Target, an archaeal Lrp/AsnC family transcriptional regulator: MITCYVLINVESKHEEQVFKELYALKEVEGIQEVFGQYDIIIKTSAENITTLRKQVIEKIRGVRGVLHSTTLITAEGGR

Starting binder, a 124-residue nanobody: QVKLEESGGGLVQAGGSLRLSCAASERAFRTNPMAWFRQAPGAEREFVAVIMAKTKVTYYADSVKGRFTISRDNAKVTVYLQMNNLKREDTAVYFCAVILGVPPEIRAEDADYWGQGTQVTVSS

Backbone model:
């Protein structure tokens, strides 16, 4: 399993709706609001990098109101 | 270190109401989800409710949905749990907690910081 964190920017006035929709996705293992450059951090995992990228594009970026996302893959040896 | 102080527990008759308060350090409160958990005698701590810091979105355990309301007051740096229509099975020590990342099913191991707890006892 490869774990990543997805940093998300949300369209203005869609914050609550985006949070709720992301939280409801089975692919989302954890969700956190942040202040600053980004609005939301999501923890997600997949079997390999190809599956992970597809999962991010189809599920996470597919939520209406997600403007941008940046994916950070966990370094091996960290949990 | 994060400091969390619960208050408002006590003895109440079944069907009654009680409001719990949790005073928090500003840093812990302002930026983090705040949650309530409870632990009945001989049981594990179980999730009760959570409220997000930014959006204020809330989630509840099925057992308390419709009866309990979590809220937060940024000016007082305090989170509340309003408990209505209390039942004997609500008898427990109630704990205030901070959760940094919120998983789909919230369990005690997901909480990062805890208060000391306040006892709620519901009599028949």
């Amino acid at each position: 399993m490869i774990t990543c964190y997805v940093l998300i920017n949300v369209e203005s006035k869609h914050e609550e709706q985006v949070f709720k929709e992301l939280y409801a996705l089975k692919e989302v293992e954890g969700i956190q609001e942040v202040f600053g450059q980004y609005d939301i951090i999501i923890k997600t995992s997949a079997e390999n990098i190809t599956t992970l990228r597809k999962q991010v594009i189809e599920k996470i970026r597919g939520v209406r109101g997600v403007l941008h996302s940046t994916t950070l893959i966990t370094a091996e040896g960290g949990r | 270190q994060v400091k969390l102080e619960e208050s408002g527990g006590g003895l109440v008759q079944a069907g009654g109401s009680l409001r719990l308060s949790c005073a928090a350090s500003e840093r812990a409160f302002r930026t983090n989800p705040m949650a309530w958990f409870r632990q009945a005698p001989g049981a594990e701590r179980e999730f009760v409710a959570v409220i997000m810091a930014k959006t204020k979105v809330t989630y509840y355990a099925d057992s308390v949905k419709g009866r309990f309301t979590i809220s937060r007051d940024n000016a007082k740096v305090t989170v509340y749990l309003q408990m209505n229509n209390l039942k004997r099975e609500d008898t427990a020590v109630y704990f205030c907690a901070v959760i940094l990342g919120v998983p789909p099913e919230i369990r005690a191991e997901d909480a990062d910081y805890w208060g000391q707890g306040t006892q709620v006892t519901v009599s028949s």

The site on the target comprised a helix bearing Glu15, Glu16, Phe19, Lys20 and Tyr23, a strand running from Glu29 to Glu33, and neighbors including Phe35, Asp39 and Lys43. The nanobody met it mainly through CDR2 and CDR3. Numbering is sequential along each chain rather than by an antibody scheme. All structures and outcomes here came from computed predictions, not measurements. Each candidate was built on the incumbent, the best design so far, and compared with it.

The first candidate was Gly101→Ile in CDR3, where glycine only grazed target Ile31 and Gln32. This edit was a predicted improvement for binding and was kept. Isoleucine rested against target Gly30 and Gln32, probably covering strand surface that glycine had left bare.

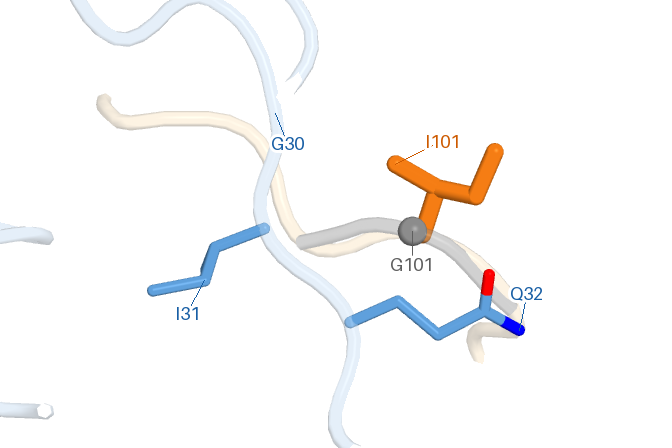
Gly101→Ile beside target Gly30, Ile31 and Gln32, with the old side chain gray, the new one orange and target residues blue. Only one of the repeated predictions is pictured each time, with dashes for its possible hydrogen bonds; the discussion ignores those that don't recur across predictions.

Next came Ile106→Tyr, at a CDR3 residue that just brushed target Tyr23. With this edit, the binder was expected to bind far less tightly. The complex could not be modelled reliably, and so faint an original contact does not explain the loss.

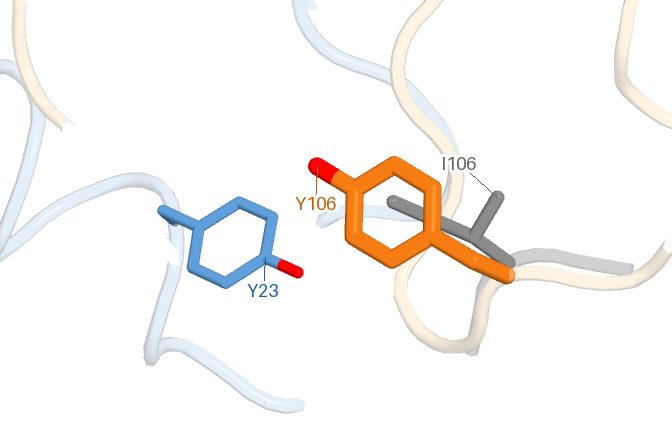
Ile106→Tyr with target Tyr23.

Val57→Gln/Pro103→Arg changed a CDR2 valine lying against target Glu16, Phe19 and Lys20, and a CDR3 proline hydrogen-bonded through its backbone to target Tyr23. Predicted affinity fell steeply. No dependable binding geometry emerged, and either the lost nonpolar contact or a loosened loop might have been responsible.

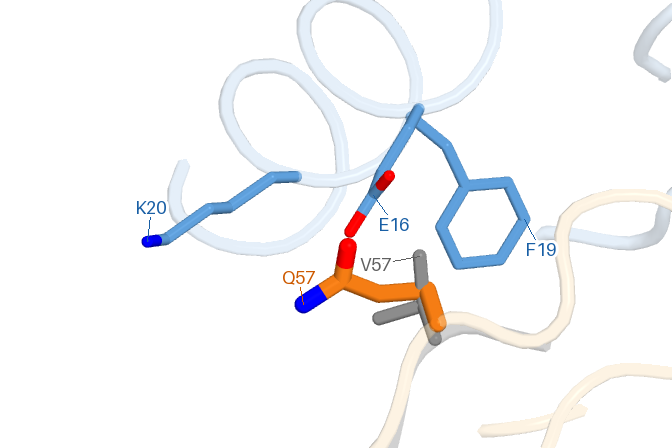
Val57→Gln with target Glu16, Phe19 and Lys20.

Ala53→Ile/Val57→Thr altered that same valine and a CDR2 alanine whose backbone bonded to target Glu33. The pair was a predicted setback for binding. The binder's placement was uncertain, leaving crowding at 53 and polarity at 57 as possible causes.

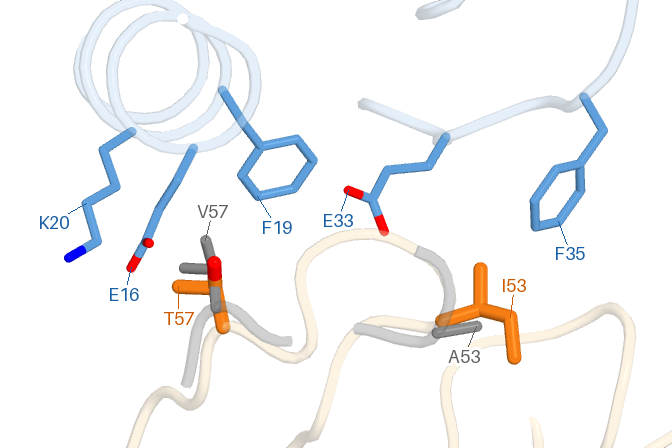
Ala53→Ile/Val57→Thr with target Glu16, Phe19, Lys20, Glu33 and Phe35.

Tyr59→Pro/Pro103→Lys replaced two residues that touched target Tyr23, the first by packing and the second by a backbone hydrogen bond. The binder was expected to bind less tightly. Pro59 still reached Tyr23, but Lys103 only skimmed it and target Glu29. Binder Leu100 also lost its bond to target Gln32, and Pro104 its contact with Glu29, suggesting that CDR3 had shifted.

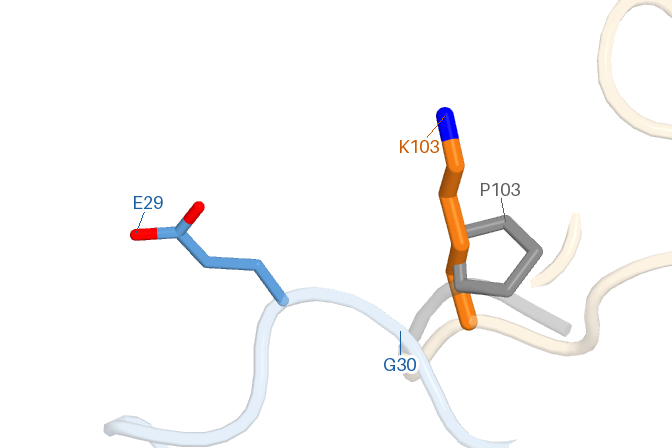
Pro103→Lys with target Glu29 and Gly30.

Met52→Tyr/Tyr59→Phe changed two CDR2 residues, the methionine against target Phe19 and Glu33 and the tyrosine against target Tyr23. Computed affinity dropped sharply. Without a trustworthy model of the complex, the added ring at 52 and the missing hydroxyl at 59 both remained suspects.

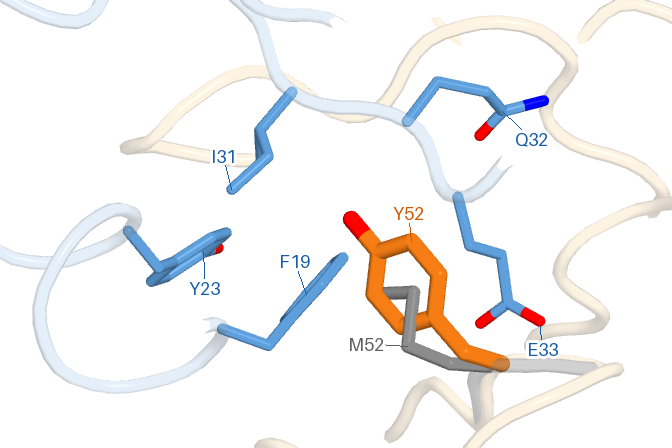
Met52→Tyr with target Phe19, Tyr23, Ile31, Gln32 and Glu33.

Val57→Ile/Ile101→Met edited the residue facing target Glu16, Phe19 and Lys20 and the one on target Gly30 and Gln32. Together they were a predicted improvement, and both were carried forward. Ile57 kept the same partners, while Met101 reached target Gly30, Ile31 and Lys43. Binder Asn32 and Pro33 picked up target Gln32, although Met52 left Glu33 and Pro104 lost a backbone bond to Tyr23. Fuller nonpolar packing at either edited position may explain the gain.

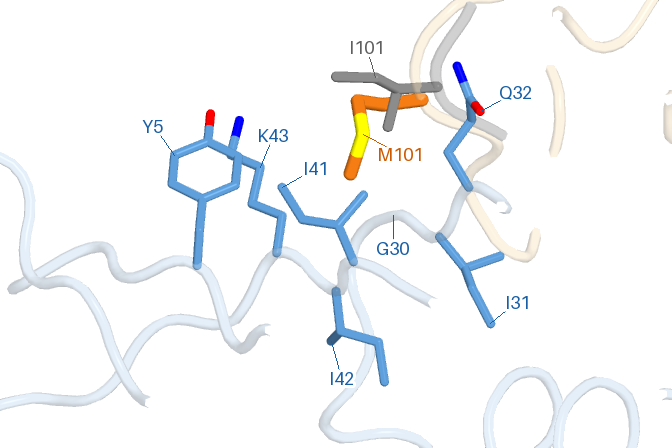
Ile101→Met with target Tyr5, Gly30, Ile31, Gln32, Ile41 and Lys43.

Lys54→Arg/Pro104→Lys involved a well-connected CDR2 lysine, which touched target Glu33 and Phe35, hydrogen-bonded to Glu33 and the Val34 backbone, and formed a salt bridge with Asp39. The CDR3 proline lay against target Glu29. The binder was expected to bind about as tightly, so the incumbent stayed. Arg54 added packing and a backbone bond at Asp39, and Lys104 bonded to the backbone of target Tyr23, Ala24 and Leu25. Binder Asn32 lost its bond to target Gln32, perhaps offsetting these additions.

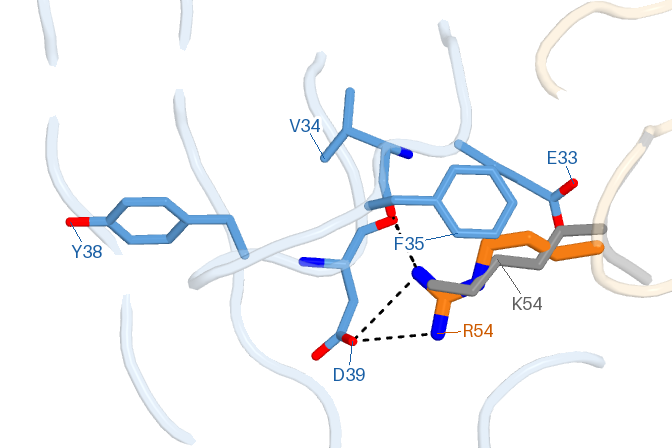
Lys54→Arg with target Glu33, Val34, Phe35, Tyr38 and Asp39.

Pro33→Ala/Lys54→Arg paired the same arginine edit with a change to the CDR1 proline touching target Gln32. Predicted affinity rose, and this became the incumbent. Ala33 made no lasting contact, but binder Met101 gained one with Gln32, and Arg54 again engaged Asp39 more fully. Arginine's several hydrogen-bond donors plausibly suit that acidic spot, though neither edit was tested alone.

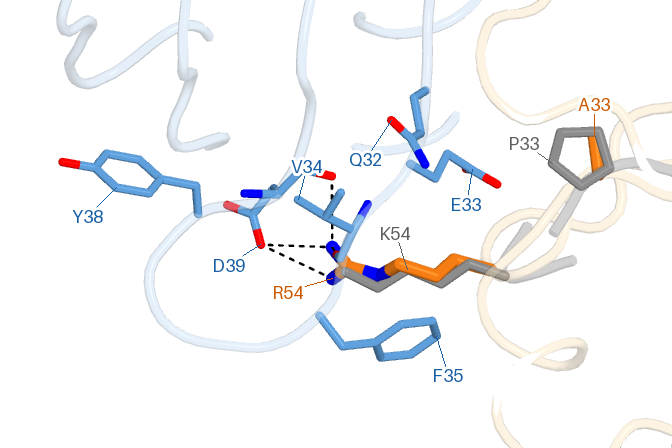
Pro33→Ala/Lys54→Arg with target Gln32, Glu33, Val34, Phe35 and Asp39.

Ile57→Met/Val102→Thr changed the isoleucine on target Glu16, Phe19 and Lys20, and a CDR3 valine that sat against target Tyr23 and paired backbone to backbone with Ile31. The combination was a predicted setback. Both new residues kept those contacts, and others appeared nearby, so contacts alone do not explain it. A floppier side chain at 57 or a hydroxyl beside the Tyr23 ring may have carried a cost.

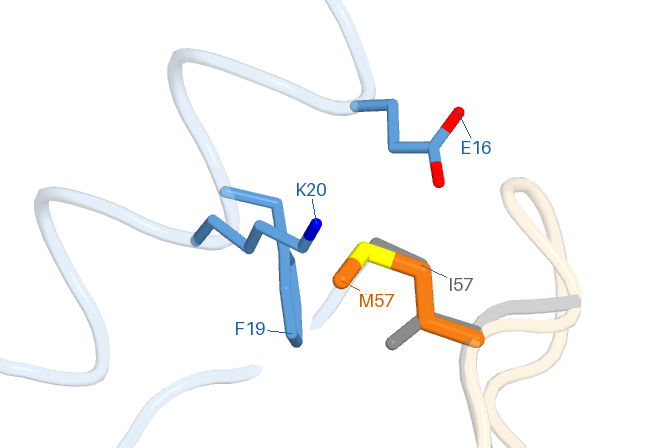
Ile57→Met with target Glu16, Phe19 and Lys20.

Pro104→Lys was then tried alone, replacing the proline on target Glu29. The binder was expected to bind roughly as tightly, and the edit was not kept. Lysine bonded to the backbone of target Tyr23 and Leu25 and lay along Tyr23 and Val28, apparently an even trade for proline's rigidity and its Glu29 contact.

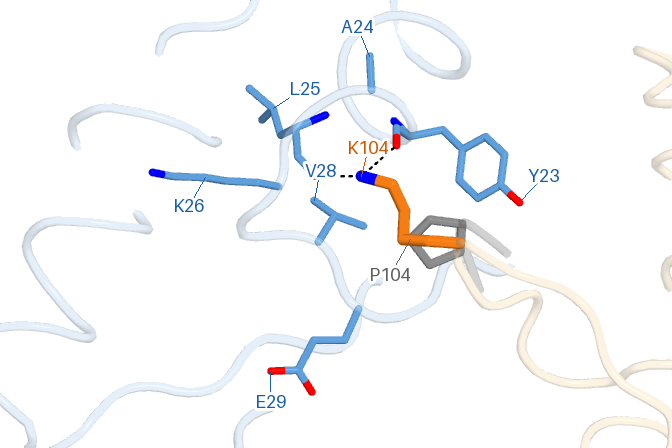
Pro104→Lys with target Tyr23, Leu25, Val28 and Glu29.

Arg54→Lys/Met101→Gly restored two starting residues, replacing the arginine at target Asp39 and the methionine spanning target Gly30, Ile31, Gln32 and Lys43. Modelled affinity fell. Lysine kept the salt bridge but lost the extra Asp39 contacts, and glycine hardly reached the strand. Since filling position 101 had helped on its own, emptying it probably contributed.

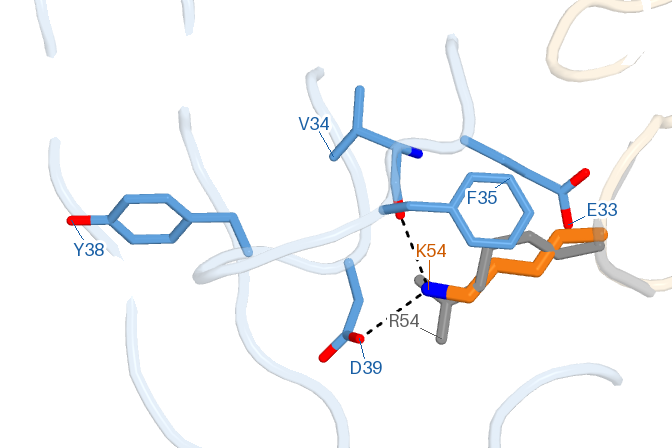
Arg54→Lys with target Glu33, Val34, Phe35 and Asp39.

Met101→Phe/Ile106→Phe put rings in place of that methionine and the isoleucine at the fringe of target Tyr23. This was a large predicted setback. Phe101 extended its reach to target Tyr5 and Ile41, Phe106 remained marginal, and binder Pro104 left target Glu29. The contacts offer little explanation, but the result echoed the earlier tyrosine at 106.

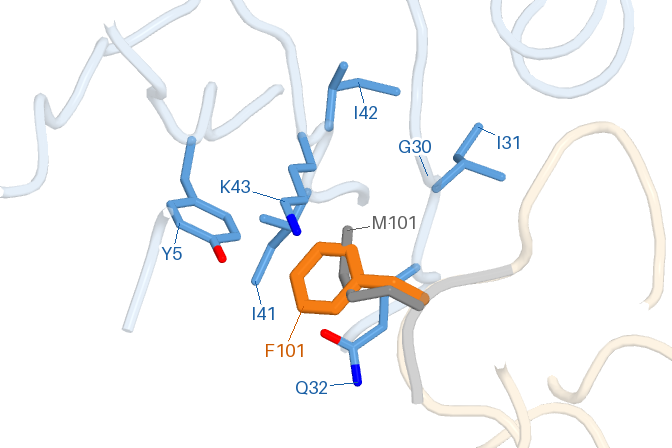
Met101→Phe with target Tyr5, Gly30, Ile31, Gln32, Ile41 and Lys43.

Arg54→Lys/Met101→Phe again replaced the arginine at target Asp39 and the methionine on the target strand. The binder was expected to bind about as tightly, leaving the incumbent in place. Lys54 held the salt bridge, Phe101 made the same broad contacts, and binder Pro104 again left target Glu29. Phenylalanine thus seemed tolerable at 101, which points to Phe106 as the previous candidate's problem, perhaps through a change in CDR3 shape.

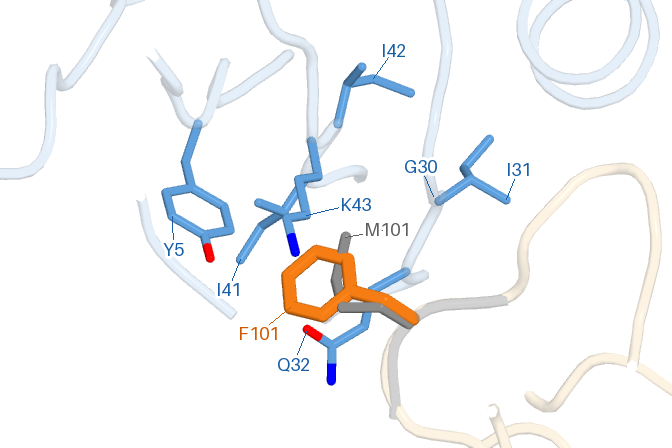
Met101→Phe with target Tyr5, Gly30, Ile31, Gln32, Ile41 and Lys43.

Tyr59→Gln/Val102→Leu changed two residues resting on target Tyr23, the valine also backbone-paired with target Ile31. Predicted affinity declined. Gln59 swapped packing for a hydrogen bond to Tyr23, while Leu102 kept its contacts and added packing against Ile31. The bond may have been a poor substitute for ring contact, or leucine may have fitted less well.

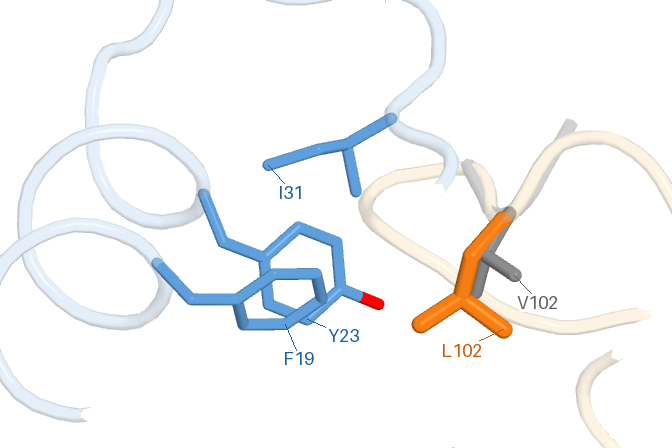
Val102→Leu with target Phe19, Tyr23 and Ile31.

Arg54→Pro replaced the residue tying together target Glu33, Val34, Phe35 and Asp39. This single edit was a severe predicted setback. Proline merely touched Glu33, and binder Thr55 lost its backbone bond to that residue too. Lacking both a positive charge and a backbone NH, proline probably dismantled the polar network.

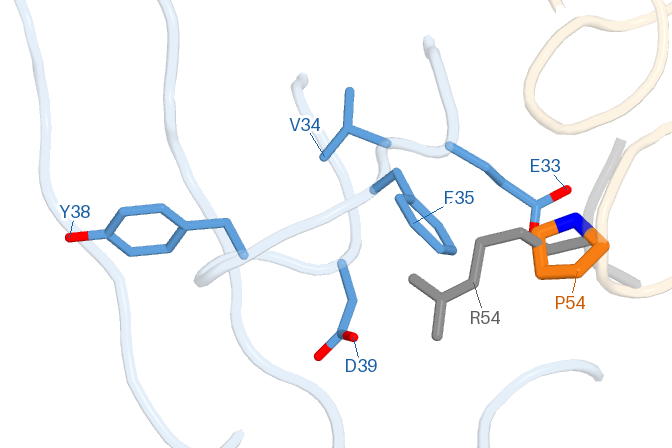
Arg54→Pro with target Glu33, Val34, Phe35 and Asp39.

Ala53→Gly/Pro104→Lys changed the alanine backbone-bonded to target Glu33 and the proline on target Glu29. The binder was expected to bind more tightly, and both edits were kept. Gly53 preserved the bond, and Lys104 made the same contacts with target Tyr23, Leu25 and Val28 as before. Because the lysine alone had been neutral on this incumbent, the gain seemed to need glycine, which may have eased the CDR2 turn.

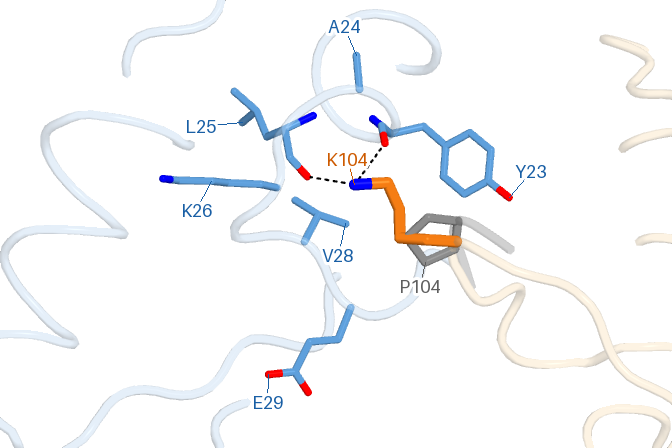
Pro104→Lys with target Tyr23, Leu25, Val28 and Glu29.

Thr55→Tyr/Met101→Gln replaced a CDR2 threonine that touched target Glu15 and bonded to Glu33 through both backbone and side chain, and the methionine, which now also reached target Tyr5 and Ile41. Computed affinity fell heavily. Tyr55 gained target Phe19 but lost the side-chain bond to Glu33. Gln101 bonded to the target Gly30 backbone but lay against only Gly30 and Ile31. Either loss could have mattered.

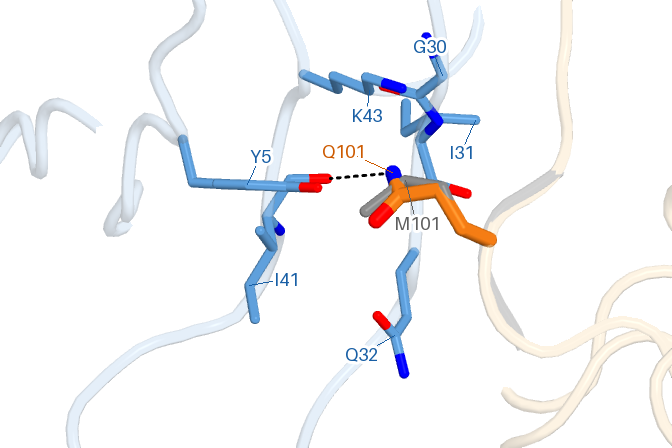
Met101→Gln with target Tyr5, Gly30, Ile31, Gln32, Ile41 and Lys43.

Arg54→Asn/Thr55→Asn changed the arginine bridging to target Asp39 and the threonine on target Glu15 and Glu33. The pair was a predicted setback and was dropped. Asn55 kept both bonds to Glu33 but lost Glu15, while Asn54 retained only its backbone bond. Losing the salt bridge and the contacts with target Val34 and Phe35 is a plausible cause.

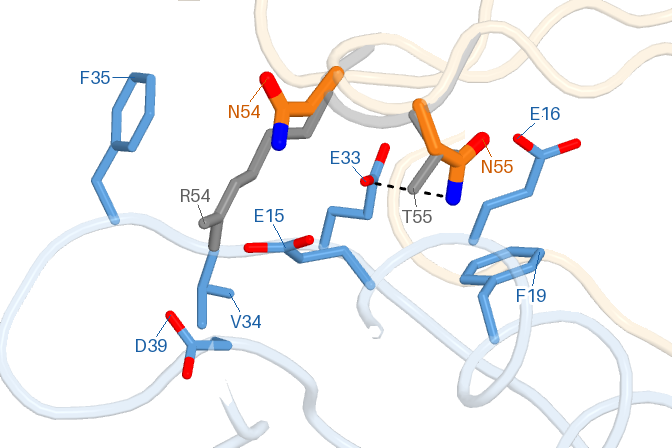
Arg54→Asn/Thr55→Asn with target Glu15, Glu33, Val34, Phe35 and Asp39.

The best design overall carried Pro33→Ala/Ala53→Gly/Lys54→Arg/Val57→Ile/Gly101→Met/Pro104→Lys. It was predicted to bind far better than the start, with a confidently modelled interface.

Final binder: QVKLEESGGGLVQAGGSLRLSCAASERAFRTNAMAWFRQAPGAEREFVAVIMGRTKITYYADSVKGRFTISRDNAKVTVYLQMNNLKREDTAVYFCAVILMVPKEIRAEDADYWGQGTQVTVSS

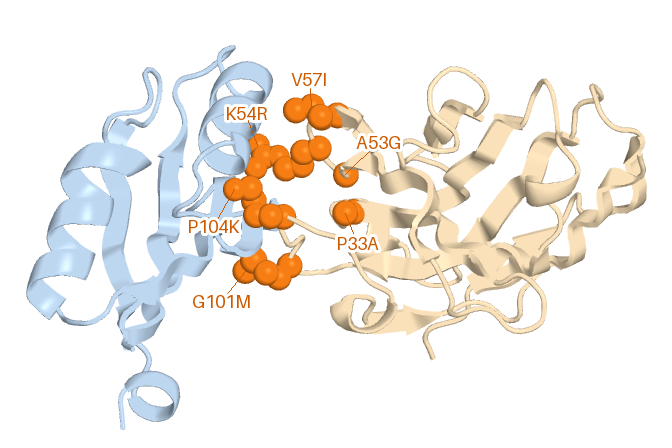
The whole final complex, with the target pale blue, the binder pale orange and side chains that differ from the start as orange spheres.

For this target, the predictions favor a CDR2 whose backbone at binder positions 53 to 55 grips target Glu33. That goes with a tiny residue at 53, a long positive side chain at 54 for target Asp39, and a small hydrogen-bonding threonine at 55. Against the target helix, they favor Met52, a branched nonpolar residue at 57, and Tyr59 on target Tyr23. In CDR3, they favor a sizeable nonpolar side chain such as methionine at 101, valine at 102 with its backbone paired to target Ile31, and proline at 103. Position 104 accepted proline or lysine.

The clearest things to avoid are proline at 54, glycine at 101 and aromatic rings at 106. Polar replacements at 57, 101 and 102, bulk at 52, 53 and 55, and changes to Tyr59 or Pro103 also went with weaker predicted binding, but only in paired edits, so those warnings are less certain.